The target is a DUF3783 domain-containing protein from Pyrococcus, and the binder is a nanobody, numbered sequentially along its chain.

Target sequence: MRILAIGFSDSEVEKLRELVGDVVCIPEYCKDLVVEEIIQRDSLEGRCDWHFQRFIIIHGASSEEIKKIIKTVKTAFNNVIFAVTTPISLTWRLEELLNELIREHQYFMAMKSFKLG

Starting nanobody: QVQLVESGGGLVQAGGSLRLSCGASGTLLIIDVMGWYRQASGKQRELVASISLDGTTDYADSVKGRFTISRDNAKNTVYLQMNSLKPEDTAVYYCKADLLGYDPDPDYWGQGTQVTVSS

The predicted pose of the binder on its target:
């Protein structure tokens, strides 16, 4: 299991680690890398506060772990986009993935008021 | 964007079987609960079966033992195996997906697929 963080300051990453365990802070130079390459790296150096939007990307977690991570992170942080990796998203460049996550999030929030309950 | 694509409906004789599928293709978002609801003509929409991300299932009493819900989390696809079909199972079957990680958590519905069970 890998938990990737983008949009968090150093102190916020320390808080994340207290809450959910090992969190990988994704530095800006990774934005042009393929997601699978990022996940396979043993360590990354740099800060992850280069994006104004907060992201938590979860790789290789059970359904129980995913729900616990989301619930726990939401106790401390607002405005977080959560995602899990898929066989398809693993082949994307990170920046492409982040942009699409924002688009899906915005589109769905704009449309939810018109759906039948 | 989330699009629920339903398939597998149709006309079948009583005692027969159908398998419904519903895929949430193209989404990068986390879907917690997926399920099937049905609405017969002149009746309210009712839960048929649901399955959560952790595999917990729920079934309407009228379908227990005959219907089985399953899920492929990697494909965000839910399946409903419908066996021993009865005329009273005739309805439009709707797929529903509840997203996770929002405040509040939203849901999304498919367009529906007709299941008709003839005697």
């Amino acid at each position: 299991m890998r938990i990737l963080a983008i949009g968090f300051s150093d102190s916020e990453v320390e808080k994340l680690r207290e809450l959910v365990g090992d969190v990988v802070c994704i530095p800006e130079y990774c934005k042009d890398l393929v997601v699978e390459e990022i996940i396979q790296r043993d360590s990354l150096e740099g800060r992850c506060d280069w994006h104004f939007q907060r992201f938590i990307i979860i790789h290789g977690a059970s359904s129980e772990e995913i729900k616990k991570i989301i619930k726990t992170v939401k106790t401390a942080f607002n405005n977080v986009i959560f995602a899990v990796t898929t066989p398809i998203s693993l082949t994307w460049r990170l920046e492409e993935l982040l942009n699409e996550l924002i688009r899906e999030h915005q589109y769905f929030m704009a449309m939810k008021s018109f759906k039948l309950g | 964007q989330v699009q629920l694509v339903e398939s597998g409906g149709g006309l079948v004789q009583a005692g027969g079987s159908l398998r419904l599928s519903c895929g949430a293709s193209g989404t990068l978002l986390i879907i917690d609960v997926m399920g099937w609801y049905r609405q017969a003509s002149g009746k309210q929409r009712e839960l048929v079966a649901s399955i959560s991300l952790d595999g917990t299932t729920d079934y309407a009493d009228s379908v227990k033992g005959r219907f089985t819900i399953s899920r492929d989390n990697a494909k965000n696809t839910v399946y409903l195996q419908m066996n021993s079909l009865k005329p009273e199972d005739t309805a439009v079957y709707y797929c529903k997906a509840d997203l996770l990680g929002y405040d509040p958590d939203p849901d999304y519905w498919g367009q529906g697929t007709q299941v008709t069970v003839s005697s």

Every structure and outcome here comes from computer prediction, with nothing measured in an assay.

The starting design meets the target with all three CDR loops. In CDR1, Ile30 rests on the target's Ile66 and the strand from Phe82 to Val84, Thr27 hydrogen-bonds to the target's Glu104, and Asp32 forms a salt bridge with its Lys67. CDR2 touches the target's Ser63 through Leu53. CDR3 spans helical surfaces, reaching the target's Lys67, Ile70 and Lys74 on one side and His105 and Phe108 on the other. Each variant makes one edit to the template, meaning the best design so far.

In CDR1, Leu28 lies against the target's Trp92, Leu97, Glu100, Leu101 and Glu104, and its backbone hydrogen-bonds to Glu104. What happens when L28A trims it to a methyl group?

Result: The variant comes out ahead in the prediction and becomes the template. Ala28 keeps only the contact with the target's Leu101, and neighbouring Leu29 loses a backbone hydrogen bond to Glu104. In CDR3, however, Tyr102 gains packing against the target's Phe108, and Asp105 forms a salt bridge with its Lys74. A smaller side chain may let the whole nanobody settle more comfortably.

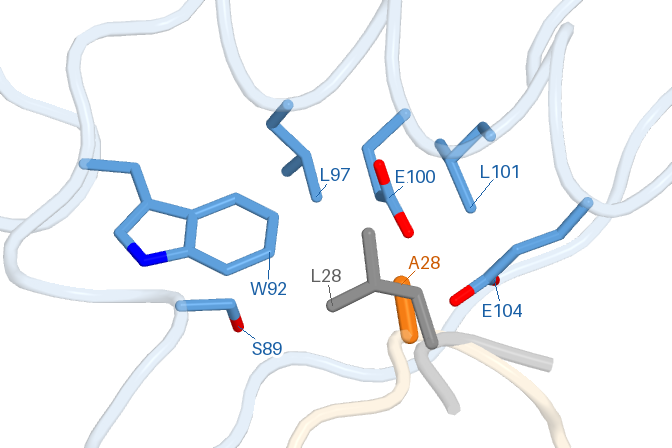
L28A near the target's Trp92, Leu97, Leu101 and Glu104, with the old side chain gray, the new one orange and target residues blue. Dashes in these pictures mark polar contacts in a single prediction; a bond that most other predictions lack is treated as absent in the text.

Gly101 in CDR3 just grazes the target's Ile70, Lys74, Val80 and Phe82. How does the loop take G101S, which adds a small polar side chain?

Result: It comes out far behind in the prediction, and the nanobody can no longer be placed reliably on the target. Glycine may be needed for its lack of bulk, or for backbone angles that other residues adopt poorly.

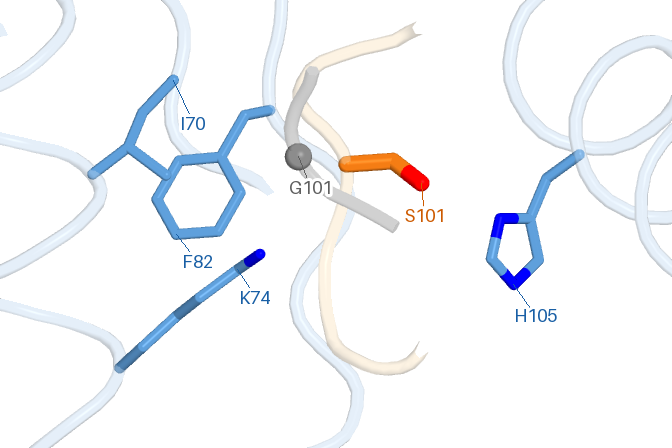
G101S beside the target's Ile70, Lys74, Phe82 and His105.

The side chain of Ile30 in CDR1 sits on the target's Ile66, Phe82, Ala83 and Val84. What does I30V do, keeping the branched shape with one carbon fewer?

Result: The prediction puts this variant behind the template. Val30 still lies on the strand, but touches the target's Ile70 in place of Ile66. Isoleucine probably fills this hydrophobic patch more completely.

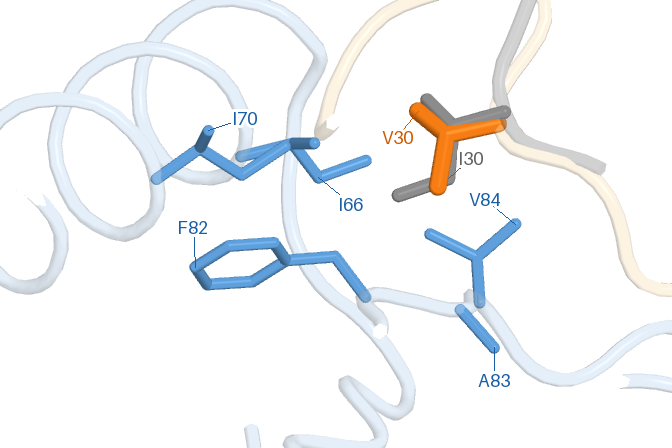
I30V with the target's Ile66, Ile70 and Phe82 to Val84.

Asp107 in CDR3 has only marginal contact with the target's Lys115. What follows when D107V swaps its negative charge for a hydrophobic group?

Result: This variant comes out behind in the prediction. Val107 makes no lasting contact with the target. The aspartate may offer a loose attraction to the lysine or help shape the loop, though so faint a contact settles little.

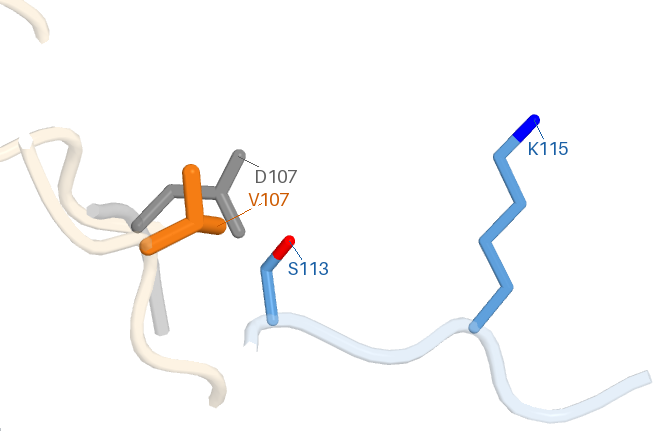
D107V near the target's Ser113 and Lys115.

Back in CDR3, Gly101 skims the target's mostly hydrophobic group of Ile70, Lys74, Val80 and Phe82. How does an aromatic ring fare there, in G101Y?

Result: Like serine, tyrosine lands far behind in the prediction and leaves the binding position uncertain. Since a small and a large side chain both do badly, the site seems to need glycine's compactness or flexibility.

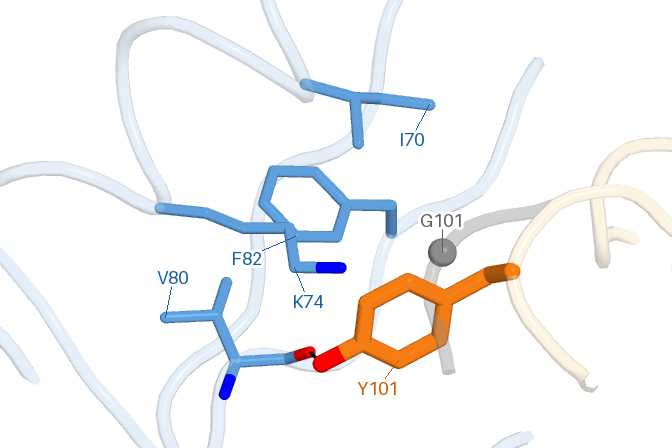
G101Y among the target's Ile70, Lys74, Val80 and Phe82.

Asp98, near the start of CDR3, has no consistent contact with the target. What is the effect of D98E, which keeps the charge and lengthens the side chain?

Result: The edit leaves the design behind in the prediction. Glu98 also stays clear of the target, while the framework's Val2 gains a backbone hydrogen bond to the target's Tyr107. These contacts do not explain the drop, which may arise within the loop itself.

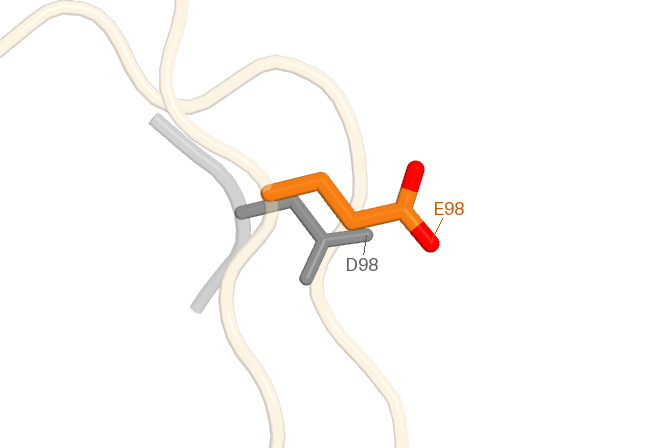
D98E, with no target residue near enough to be drawn.

Leu100 in CDR3 leans on the target's Lys67 and Ile70, about a helical turn apart. What happens with L100Q, a polar residue of similar size?

Result: Glutamine comes out far behind in the prediction, with no dependable arrangement of the complex. Leucine can cover both the isoleucine and the hydrocarbon stem of the lysine, and an amide is probably a poor substitute on that greasy surface.

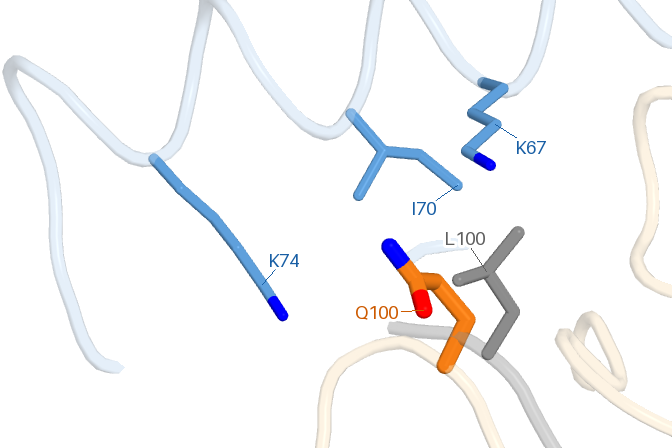
L100Q alongside the target's Lys67, Ile70 and Lys74.

In the template, Leu29 of CDR1 touches the target's Glu104 and Phe108. How does L29I compare, with the same atoms branched closer to the backbone?

Result: The isomer falls behind in the prediction. Ile29 holds on to Glu104 but loses Phe108, which suggests that leucine's forked tip is what reaches the target's ring.

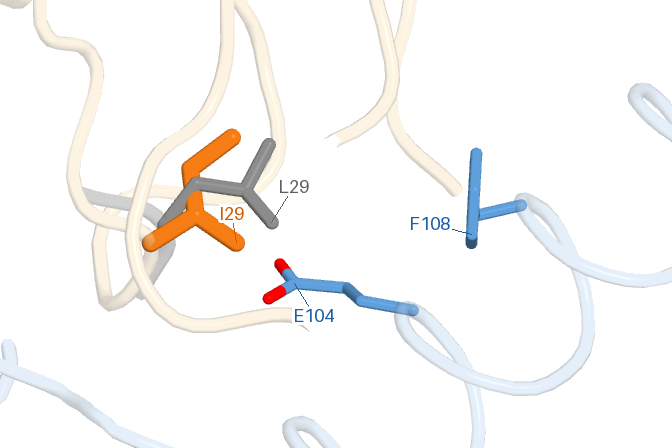
L29I next to the target's Glu104 and Phe108.

Returning to Leu100 and its contacts with the target's Lys67 and Ile70, what comes of L100V, which is shorter but still hydrophobic?

Result: Valine comes out behind in the prediction, though by less than glutamine did. Val100 retains Ile70 and loses Lys67, and the nanobody's Val2 comes away from the target's Tyr107. Reach appears to matter here along with hydrophobicity.

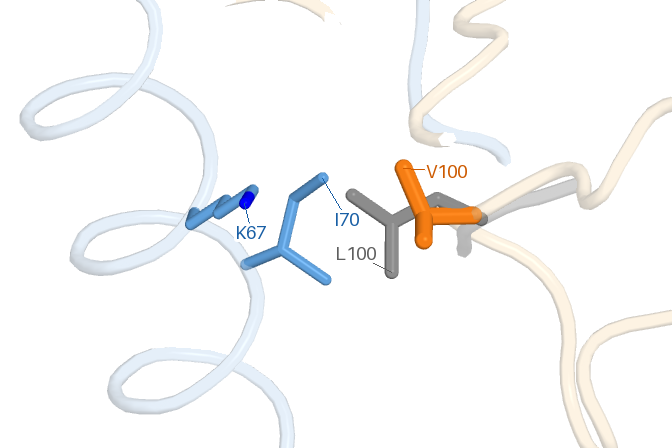
L100V with the target's Lys67 and Ile70.

Threonine resembles valine in shape but carries a hydroxyl. What does L100T do in place of the leucine that covers the target's Lys67 and Ile70?

Result: Again the variant ends up behind in the prediction. Thr100 merely brushes the target's Ile70 and Lys74, and the nanobody's Leu29 loses contact with Glu104. Gly101 gains a backbone-to-backbone hydrogen bond with the target's Phe82, and Tyr108 reaches its Met111, but these apparently do not make up for the lost packing. All three replacements point to a need for a long, nonpolar side chain.

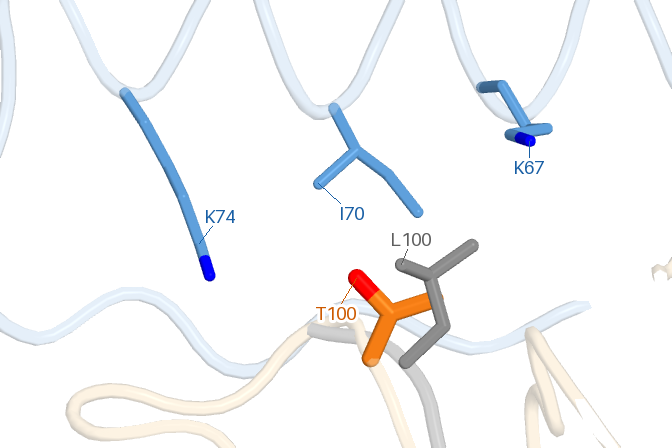
L100T near the target's Lys67, Ile70 and Lys74.

Leu29 in CDR1 spans the target's Glu104 and Phe108. What changes when L29F brings in a larger, aromatic side chain?

Result: In the prediction, phenylalanine comes out behind. Phe29 touches Glu104 but not Phe108, while the nanobody's Gly101 picks up the backbone hydrogen bond to the target's Phe82. Both replacements at position 29 lose Phe108, so leucine's particular shape probably matters more than size.

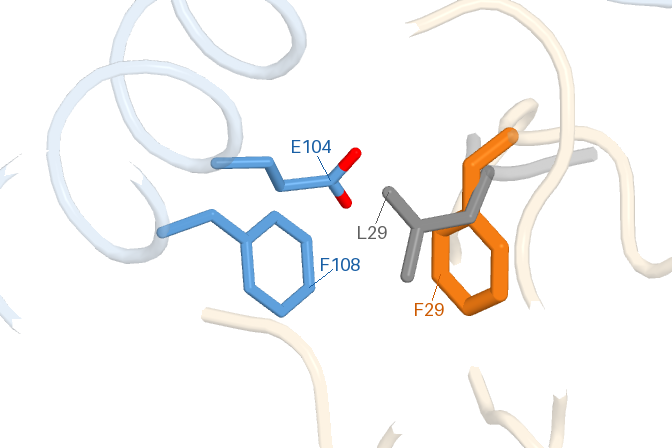
L29F beside the target's Glu104 and Phe108.

Over in CDR2, Asp54 makes only glancing contact with the target's Ser63. How does the design respond to D54P, which removes the charge and stiffens the backbone?

Result: It drops far behind in the prediction. Pro54 does rest against the target's Lys67, but the nanobody's Tyr108 loses its contact with Phe108 across the interface. Proline may distort the loop and tilt the binder, and losing a negative charge near the lysine could add to the cost.

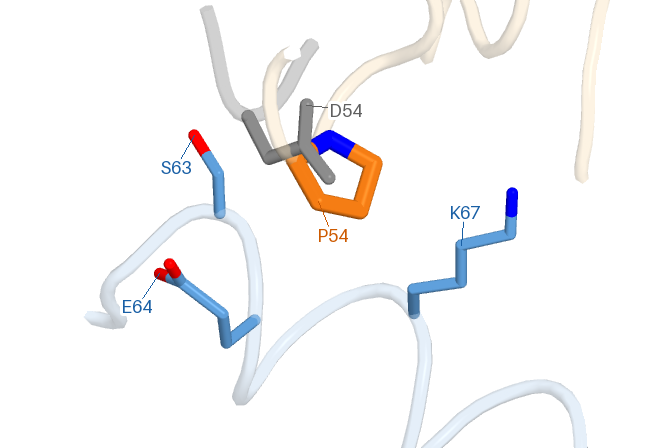
D54P near the target's Ser63, Glu64 and Lys67.

Tyr102 in CDR3 lies against the target's His105 and Phe108, with a backbone hydrogen bond to its Lys74. What happens when Y102F removes the hydroxyl?

Result: This variant comes out far ahead in the prediction and becomes the template, carrying L28A with it. Phe102 keeps the same contacts. Elsewhere, the nanobody's Gln1 gains backbone hydrogen bonds to the target's Glu100 and Glu104, while Asp105 loses its salt bridge with Lys74. The ring's contacts alone do not explain the gain, but the hydroxyl may have been costly to bury without a good partner.

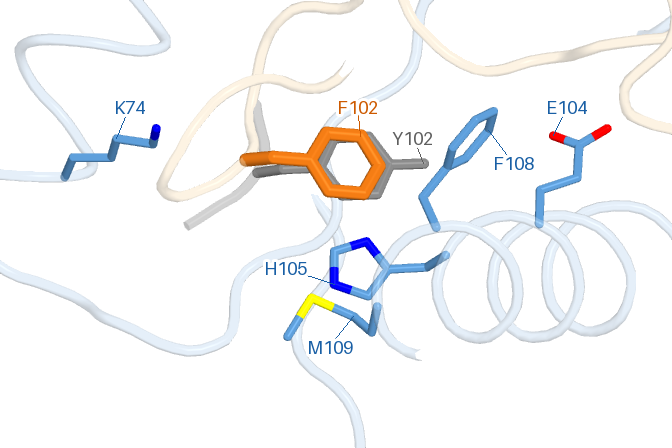
Y102F among the target's Lys74, His105, Phe108 and Met109.

Leu99 in CDR3 is one of several nanobody residues gathered around the target's Phe108. What does shortening it with L99V do?

Result: The prediction places the variant far behind the new template. Val99 has no stable contact with the target, and the nanobody shifts, its Val2 leaving the target's Glu104, Tyr107 and Phe108. New contacts form from Gln1 to the target's Tyr107, Gly101 to Phe82 and Phe102 to Ile81, without making good the loss. Leucine's reach to Phe108 seems to help fix the binder's orientation.

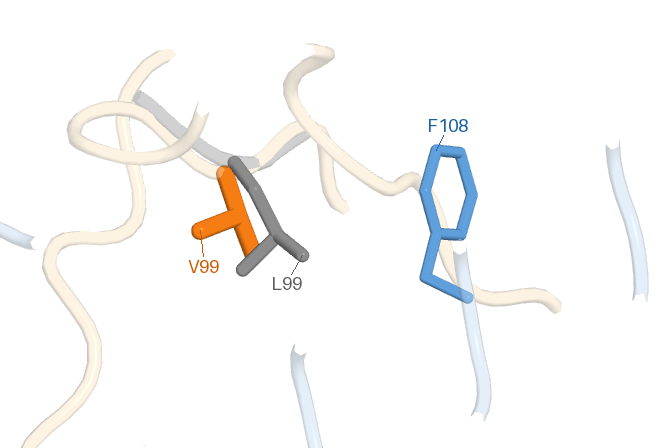
L99V with the target's Phe108.

Ile30 in CDR1 still covers the target's Ile66 and Phe82 to Val84. How does a long, positively charged side chain fare there, in I30R?

Result: Arginine comes out far behind in the prediction, and no trustworthy bound position emerges. A bulky charged group is probably hard to accommodate on this nonpolar patch. Together with the valine variant, this suggests that both size and hydrophobicity count.

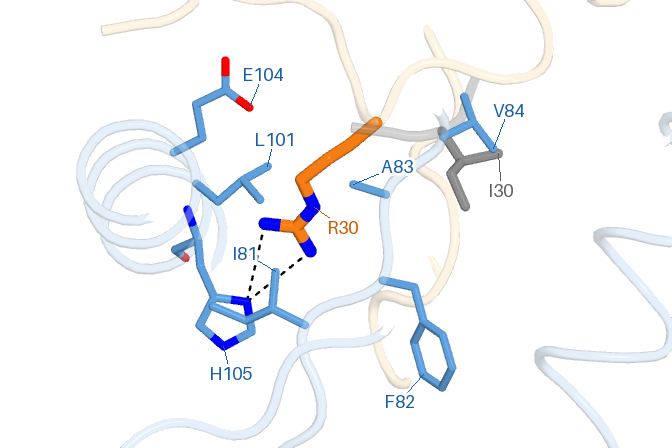
I30R near the target's Ile81 to Val84, Leu101, Glu104 and His105.

Pro106 in CDR3 sets its ring against the target's Phe108. What is the effect of P106S, which is more polar and more flexible?

Result: Serine leaves the design far behind in the prediction. Ser106 loses Phe108 and only skims the target's Lys112. Proline likely supplies both a nonpolar face for the aromatic ring and rigidity for the loop.

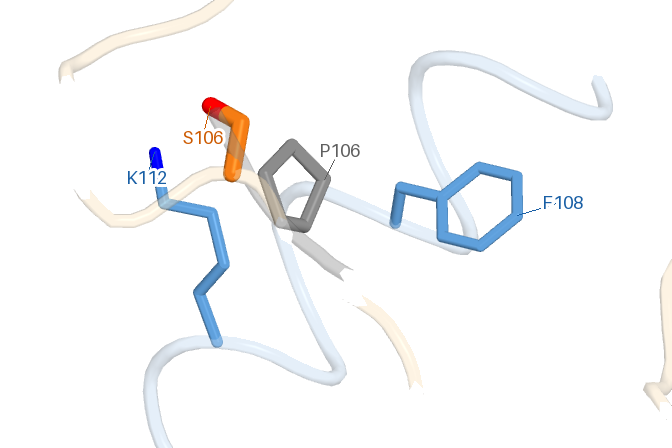
P106S beside the target's Phe108 and Lys112.

The best design overall combines L28A and Y102F. It comes out far ahead of the starting nanobody in the prediction, and its interface is modelled with confidence.

Final nanobody: QVQLVESGGGLVQAGGSLRLSCGASGTALIIDVMGWYRQASGKQRELVASISLDGTTDYADSVKGRFTISRDNAKNTVYLQMNSLKPEDTAVYYCKADLLGFDPDPDYWGQGTQVTVSS

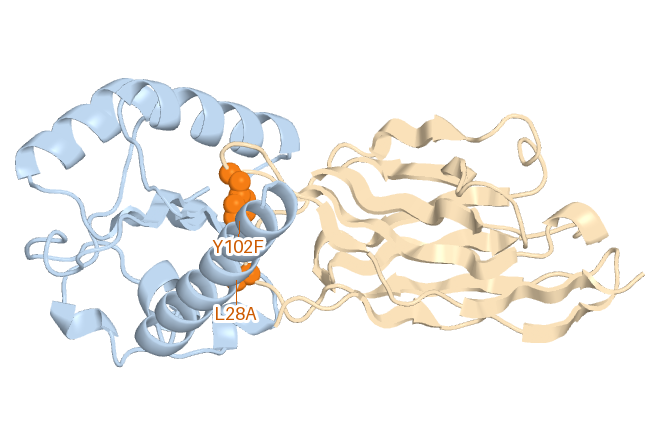
The final complex, with the target pale blue, the binder pale orange and the side chains changed from the start shown as orange spheres.

The predictions favor a binder that fits nonpolar side chains closely to this target. The target's Phe108 is the hub, surrounded by the nanobody's Val2, Leu29, Leu99, Phe102, Pro106 and Tyr108. Leucine is preferred at 29 and 99, proline at 106, and a ring without a hydroxyl at 102. Ile30 suits the target's Ile66 and neighbouring strand, while Leu100 has the length and hydrophobicity for Lys67 and Ile70. Position 28 does better small, and in the final model Ala28 forms a backbone-to-backbone hydrogen bond with the target's Val84. Polar links from Thr27 to the target's Glu104 and from Asp32 to Lys67 persist, though no variant tests them.

The predictions argue against shortening the side chains at 30, 99 and 100, putting polar or charged groups at 30, 100 or 106, and replacing Gly101. They also favor keeping the aspartates at 54, 98 and 107 over the substitutes tried, even though these residues have little or no contact with the target.